The target is dihydrofolate reductase.

Target sequence: MIKLIFASGEHGEFGTPTGMPWPRHKQDMQEFKRLTKNNLVVMGNETFKTLGSKPLPERTNLVLTNSVPYLGIDFDKDDVMYAKASKESFGAFLKYLDSSIDEDVFVIGGAGVLVDALPYAGVVFHTVFHKVTEEATVYLPFENFFDKLYDSRVFAKVQSRPSDDGKATFEIYVPQVKGHF

Starting binder: SNAEENIKEINELIKEMYEGPDHKKIFEKVVNKLIEIVDEMENLEDAKKVVENAKKELKEYMKKYDEPELIKEGKKLLIVLRFILINIDMRMKQ

The predicted pose of the binder on its target:
Amino acid sequence: MIKLIFASGEHGEFGTPTGMPWPRHKQDMQEFKRLTKNNLVVMGNETFKTLGSKPLPERTNLVLTNSVPYLGIDFDKDDVMYAKASKESFGAFLKYLDSSIDEDVFVIGGAGVLVDALPYAGVVFHTVFHKVTEEATVYLPFENFFDKLYDSRVFAKVQSRPSDDGKATFEIYVPQVKGHF
Amino acid sequence: SNAEENIKEINELIKEMYEGPDHKKIFEKVVNKLIEIVDEMENLEDAKKVVENAKKELKEYMKKYDEPELIKEGKKLLIVLRFILINIDMRMKQ
């Protein structure tokens, strides 16, 4: 199944040049690891750089980049895979990848990759941080992302649960089985 | 080059990956050889046949071996084959 998993602030705050516009949150990181472990994770190259260009352990890592002709593998970094995918081919790419493995396909970022993946999502895991502690330089947009995710005609929110410290809310969305017009 | 020669060579490498002593080194050889074949073959249908045969051969070995490292390498190679097939299919549509 194609799944999205990401965190944001309430106004779409997504990233800074050094990481996230909120402090490292242990419970969010544990939930992220628990959900993605033993699955495929798909990310843009800028997101990979914010991870220190280190693959996530116990997951198959796929990095989207234009720096390869179509496929590259870093055999010295736990076989991190690099793939070239255009916006035009991305949907077909995700569907083909999902049909080809038993594991789930988690799209984790960046913002542009999440926007492009949203129409194909079978589940969306969204952590909402209620307060940001530094100015974001990367935003997830409302147009073509949150306006669709928060539209009850497009997605159903099937879970809303606060973090133990109350600083975040863990939300789960699923696409509507029937399109309501 | 020749699709039958490439199929034989890839099948021998997959066999060596599973039956030989150095799974990681052979995994690199298989990946690099597959990329080379896809880059050099002029006939995309023949390139697709090579990769589809490699996928079939790999799945037969994955059924026979349950060692954790071989399961890991097999799944990684299966993902590589799927990426190569996506690339071939996109090129065939252009």
């Amino acid at each position: 199944m194609i799944k999205l998993i990401f965190a944001s602030g309430e106004h779409g705050e997504f990233g800074t040049p050094t990481g996230m516009p909120w402090p490292r949150h242990k419970q969010d990181m544990q939930e992220f690891k628990r959900l993605t472990k033993n699955n495929l994770v798909v990310m843009g190259n800028e997101t990979f750089k914010t991870l220190g260009s280190k693959p996530l352990p116990e997951r198959t890592n796929l990095v989207l980049t234009n720096s390869v002709p179509y496929l590259g593998i870093d055999f010295d970094k736990d076989d991190v895979m690099y793939a070239k995918a255009s916006k035009e081919s991305f949907g077909a790419f995700l569907k083909y990848l999902d049909s080809s493995i038993d594991e789930d396909v988690f799209v984790i970022g960046g913002a542009g990759v999440l926007v492009d993946a949203l129409p194909y999502a079978g589940v969306v895991f969204h952590t909402v941080f209620h307060k940001v502690t530094e100015e974001a330089t990367v935003y997830l947009p409302f147009e073509n992302f949150f306006d669709k995710l928060y539209d009850s005609r497009v997605f159903a929110k099937v879970q809303s649960r606060p973090s133990d410290d109350g600083k975040a809310t863990f939300e789960i969305y699923v696409p509507q089985v029937k399109g309501h017009f | 080059s020749n699709a039958e020669e490439n199929i034989k060579e890839i099948n021998e490498l997959i066999k060596e990956m599973y039956e030989g002593p150095d799974h990681k080194k052979i995994f690199e050889k298989v990946v690099n050889k597959l990329i080379e074949i896809v880059d050099e073959m002029e006939n995309l249908e023949d390139a697709k046949k090579v990769v589809e045969n490699a996928k079939k051969e790999l799945k037969e070995y994955m059924k026979k071996y349950d060692e954790p490292e071989l399961i890991k390498e097999g799944k990684k190679l299966l993902i590589v084959l799927r990426f190569i097939l996506i690339n071939i299919d996109m090129r065939m549509k252009q």

Every structure and binding outcome here comes from computation, not from measurement.

What verdict would you give the binder mutation E28L?

Prediction: Unfavourable; binding goes down, and the starting design remains the current lead. Both glutamate and leucine rest against target F75, so the greasier side chain finds no new partner. Elsewhere, binder I84 reaches target L71, but binder R82 loses its hydrogen bond to the side chain of target S100, which may contribute to the decline.

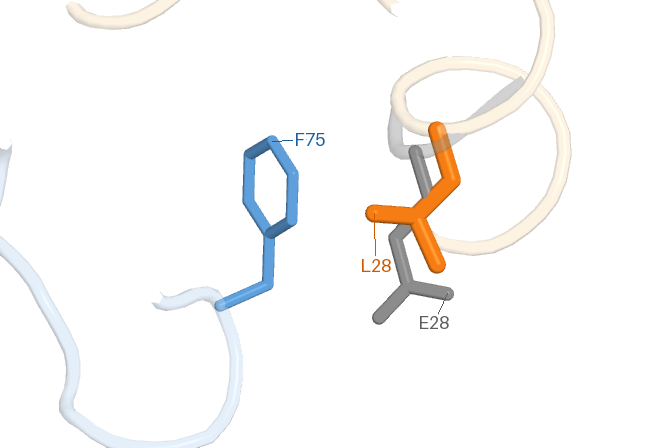
E28L beside target F75, with the old side chain gray, the new one orange and target residues blue. Only one of the repeated predictions is pictured each time, with dashes for its possible hydrogen bonds; a bond that most other predictions lack is treated as absent in the text.

What happens to affinity when I84L+I86Y is introduced into the binder?

Prediction: Affinity rises, and this variant becomes the current lead. In helix 4, binder L84 settles against target Y70, which isoleucine only grazed. Binder Y86 keeps contact with target Y96 while giving up target F93. Leucine's different branching and the pairing of aromatic rings could both help, but their contributions cannot be separated.

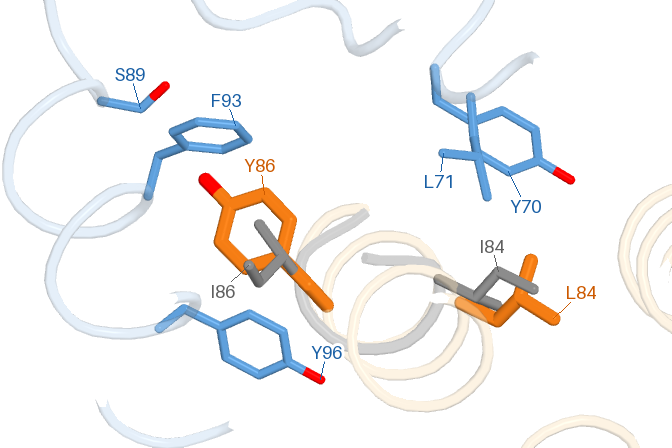
I84L+I86Y with target Y70, L71, S89, F93 and Y96.

Would D39K+E73W hurt how this binder sticks to the target?

Prediction: Yes, it is expected to hurt. Binder W73 removes a like-charge pairing with target D79 but hardly touches that residue. Binder K39 still leans on target Y70, without the hydrogen bond aspartate made, and binder L84 loses Y70 too. These losses probably outweigh any relief from repulsion.

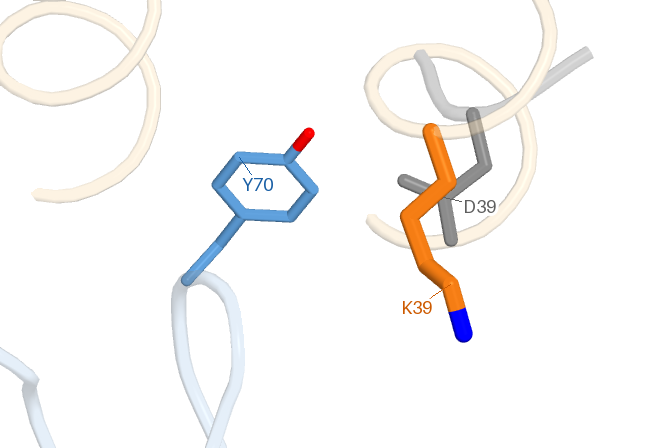
D39K beside target Y70.

How would you characterise the binding outcome of E28V+V31R+V38K?

Prediction: Severely impaired binding. The binder cannot be placed reliably on the target, so there are no new contacts to interpret. In the current lead, binder V31 lies against target I73 and F75. A long, charged arginine plausibly suits that oily patch poorly, though either accompanying mutation could share the blame.

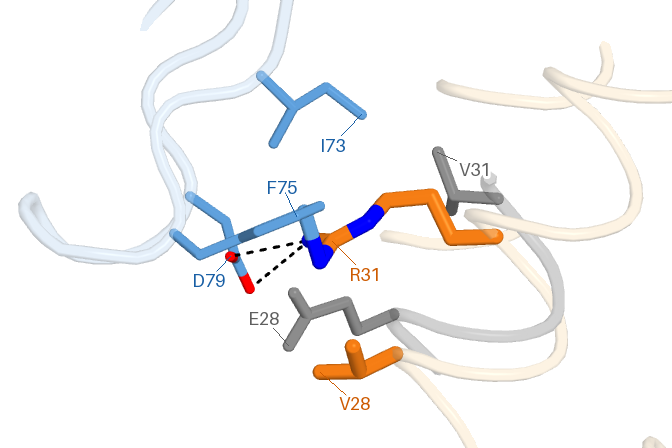
E28V+V31R with target I73, F75 and D79.

What is your verdict on E28I+V38L?

Prediction: Unfavourable; binding drops. Binder I28 touches target F75 as glutamate did, and binder L38, like valine, only skims target Y70. The added hydrophobic bulk gains nothing visible, while binder F27 loses target D79 and binder K76 loses a hydrogen bond to the backbone of target D78.

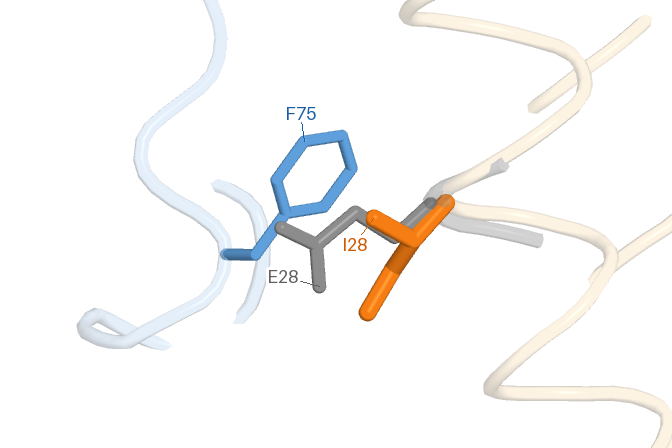
E28I beside target F75.

Where does affinity go with V38K+V80M?

Prediction: Affinity falls sharply. Binder M80 makes firmer contact with target L71 than valine did, but binder K38 finds no stable partner. The hydrogen bond from binder D39 to target Y70 disappears, as does the salt bridge from binder K76 to target D78. Both variants containing V38K fare very badly, which casts suspicion on lysine without isolating it.

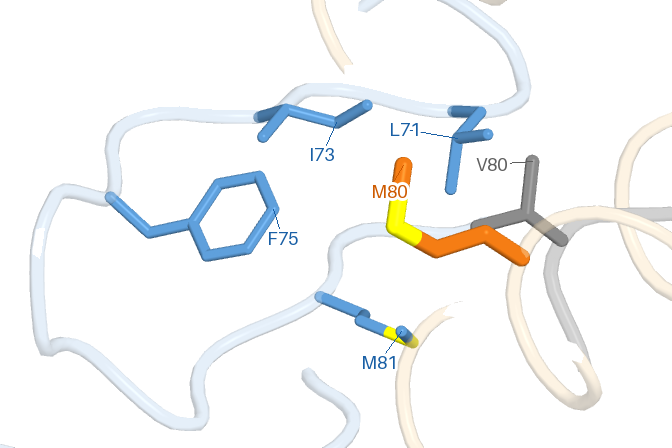
V80M with target L71, I73, F75 and M81.

Would F27Y+L78F weaken the binder's hold?

Prediction: Yes, and by a lot. Binder Y27 keeps target F75 but loses target D79, perhaps because its added hydroxyl is awkward to accommodate. Binder F78, like leucine, scarcely reaches target S100. Farther away, target Y70 gains contact with binder R91 but loses binder L84 and the hydrogen bond from binder D39.

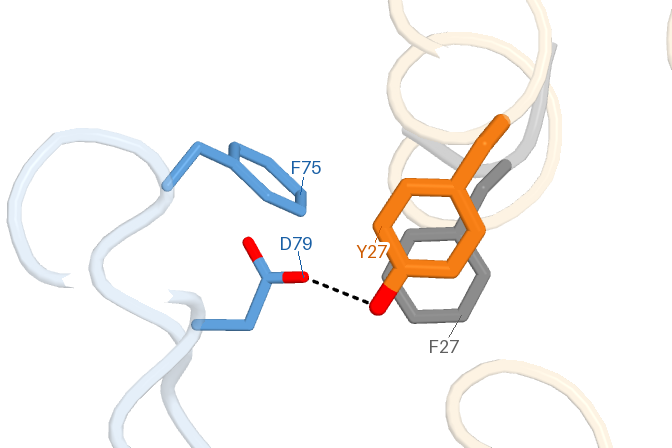
F27Y with target F75 and D79.

How would you describe binding after E73K+N87M?

Prediction: Essentially unchanged binding, so neither mutation is kept. Binder K73 turns the repulsion with target D79 into a salt bridge, and binder M87 lies on target Y70 as asparagine did. Other contacts form, while binder F83 loses target L62. The contacts do not explain why these apparent gains bring no benefit.

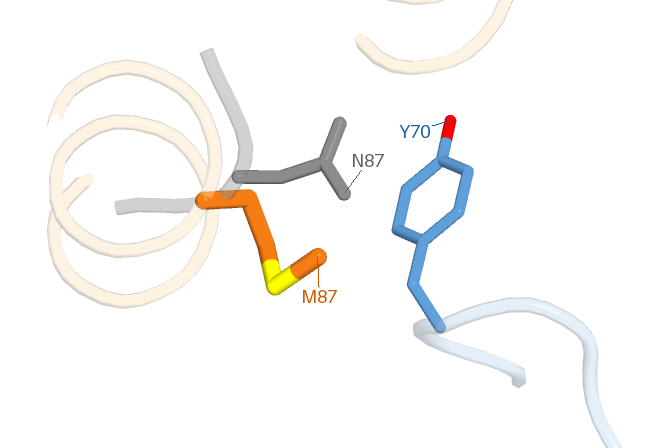
N87M beside target Y70.

What verdict does F27Y+L78N deserve?

Prediction: Unfavourable; binding goes down. Binder Y27 again retains target F75 and loses target D79, while binder N78 remains at the fringe of target S100. Binder E28 also ends up near the like-charged target D79. The decline is smaller than with F27Y+L78F, so position 78 seems to matter despite having little contact.

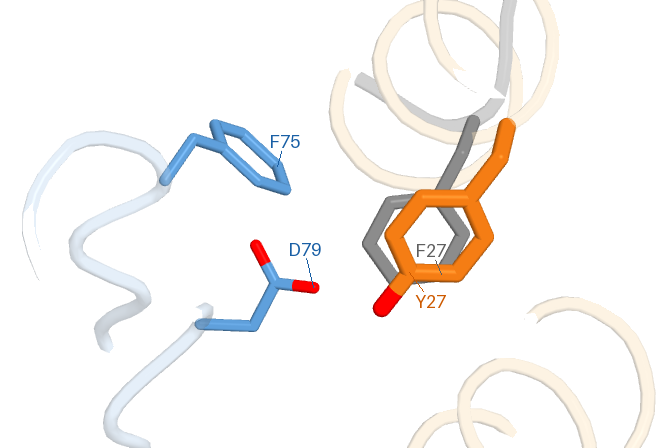
F27Y beside target F75 and D79.

What happens to affinity when I79V is introduced?

Prediction: Affinity rises substantially, and this variant becomes the current lead. Binder I79 touched target M81 and I101; valine, one carbon smaller, keeps M81 and meets the target strand residues L40 and T60. Binder I35 gains target L71, and binder K75 trades its salt bridge with target E103 for a hydrogen bond to the backbone of target N38. The smaller side chain may let the helix seat better against the strands.

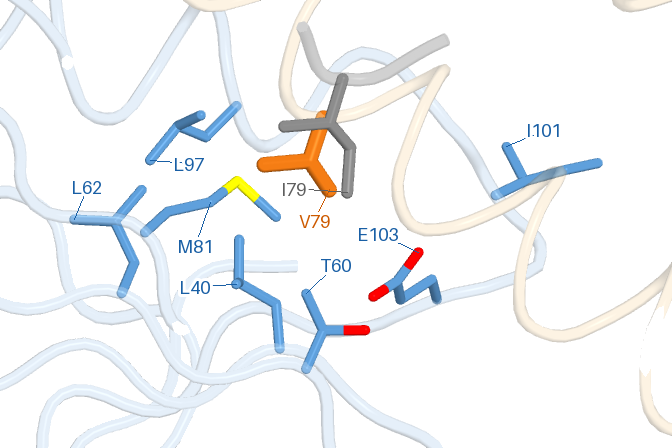
I79V among target L40, T60, L62, M81, L97, I101 and E103.

Would Y86R hurt binding?

Prediction: Yes, it should hurt badly. In the current lead, binder Y86 nestles among target A85, S89, A92, F93 and Y96 and hydrogen-bonds to S89. Arginine preserves that bond but packs only against F93 and Y96, suggesting that this site prefers a broad, neutral ring. Binder V79 also loses target L40.

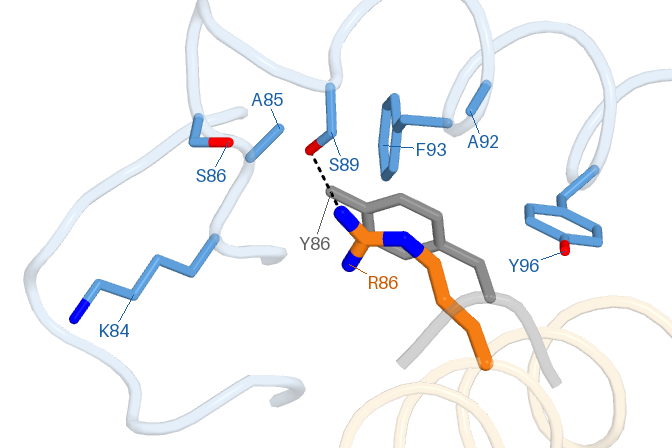
Y86R with target A85, S89, A92, F93, Y96 and their neighbours.

How would you characterise the outcome of I35F?

Prediction: Greatly impaired binding. Binder I35 touches target L71, and phenylalanine extends that contact to target Y70 and I73. Yet binder V79 loses target L40, and binder K75 swings from target N38 back to E103. The larger ring may prop the binder out of its favourable seating, at a cost exceeding the local gain.

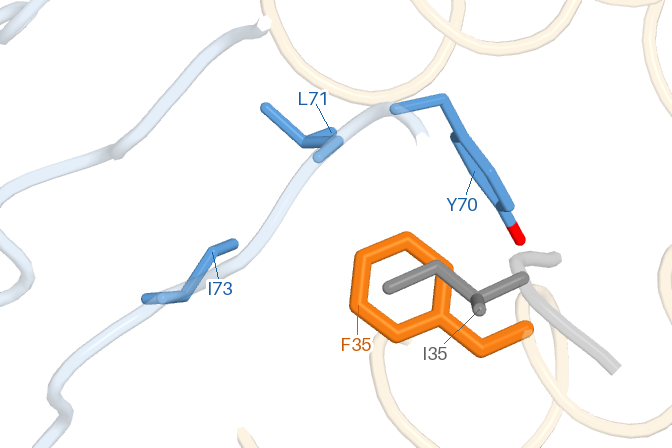
I35F with target Y70, L71 and I73.

What verdict would you give K24R+E28S?

Prediction: Strongly unfavourable; binding goes far down. Binder R24 keeps the salt bridge to target D79 but lacks lysine's hydrogen bond to the backbone of target F75. Binder S28 still touches F75. Binder I35 loses target L71 and binder K75 loses target N38, so the effect appears to spread across both contacting helices.

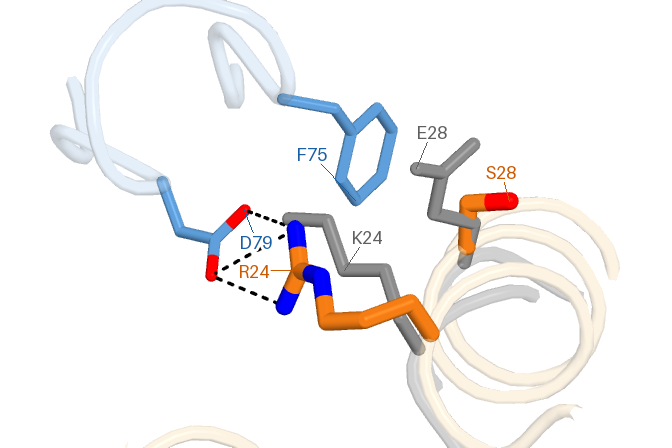
K24R+E28S with target F75 and D79.

How does affinity respond to F83V+N87E+D89A?

Prediction: Affinity rises, making this variant the current lead. Binder V83 keeps target L71 and A83 while releasing target Y70 and F93. Binder E87 stays against target Y70, and binder A89 stays against target Y96 without aspartate's hydrogen bond. Meanwhile, binder V79 gains target L62, and binder V38 and L84 close onto target Y70. Reduced bulk may let these neighbours fit better, though no single mutation can be credited.

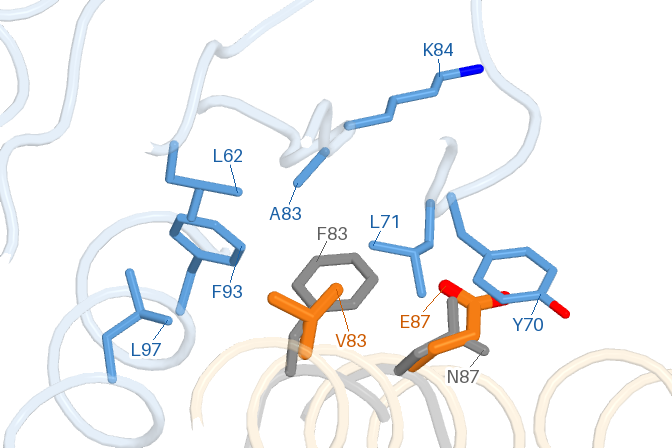
F83V+N87E with target L62, Y70, L71, A83, K84, F93 and L97.

Would R82E+L84Y hurt how the binder sticks?

Prediction: Yes, severely, so the current lead stands. Binder R82 lies along target Y96, L97 and S99 and donates a hydrogen bond to the L97 backbone. Glutamate bonds to target Y96 instead and loses L97. Binder Y84 touches the same target residues as leucine, Y70 and L71, with more bulk. Either charge reversal or crowding could explain why binder V79 loses target L40 and binder D39 and K75 lose their hydrogen bonds.

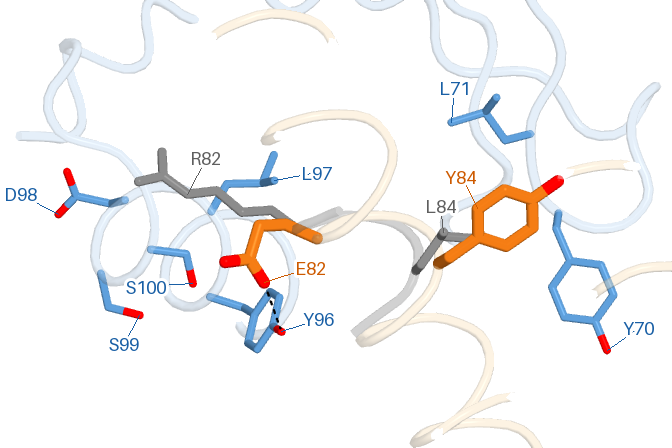
R82E+L84Y with target Y70, L71 and Y96 through S100.

The best design overall carries I79V+F83V+I84L+I86Y+N87E+D89A. Its interface is confidently modelled, and it is predicted to bind far better than the start.

Final binder: SNAEENIKEINELIKEMYEGPDHKKIFEKVVNKLIEIVDEMENLEDAKKVVENAKKELKEYMKKYDEPELIKEGKKLLVVLRVLLYEIAMRMKQ

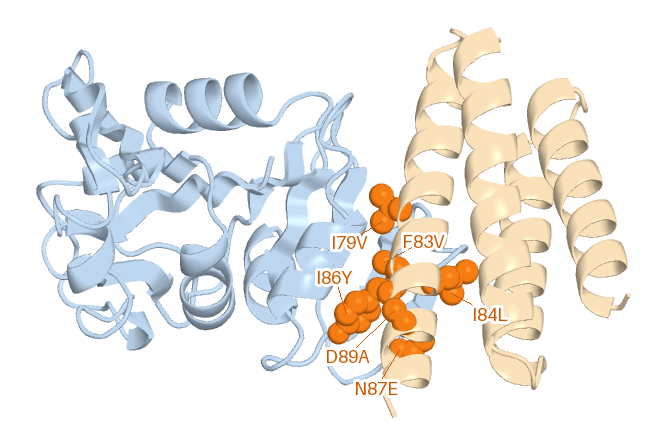
The final complex, with the target pale blue, the binder pale orange and side chains that differ from the start as orange spheres.

What, then, does this target want from a binder? The predictions favour compact hydrophobic side chains along binder helix 4: valine at 79 against target L40, L62 and M81 and, within the combinations tried, valine at 83 and leucine at 84. Against the target helix bearing F93, Y96 and L97, they favour tyrosine at binder position 86 and probably arginine at 82, each combining packing with a hydrogen bond.

On binder helix 2, they favour retaining F27, V31, I35 and V38 over the target's hydrophobic stretch from Y70 to F75, together with binder K24, E28 and D39. They disfavour leucine at binder position 28, phenylalanine at 35 and arginine at 86 and, less certainly, tyrosine at 27 or positive charge at 31, 38 and 39. Above all, they favour side chains that let both helices settle together, even when a larger one would touch more of the target.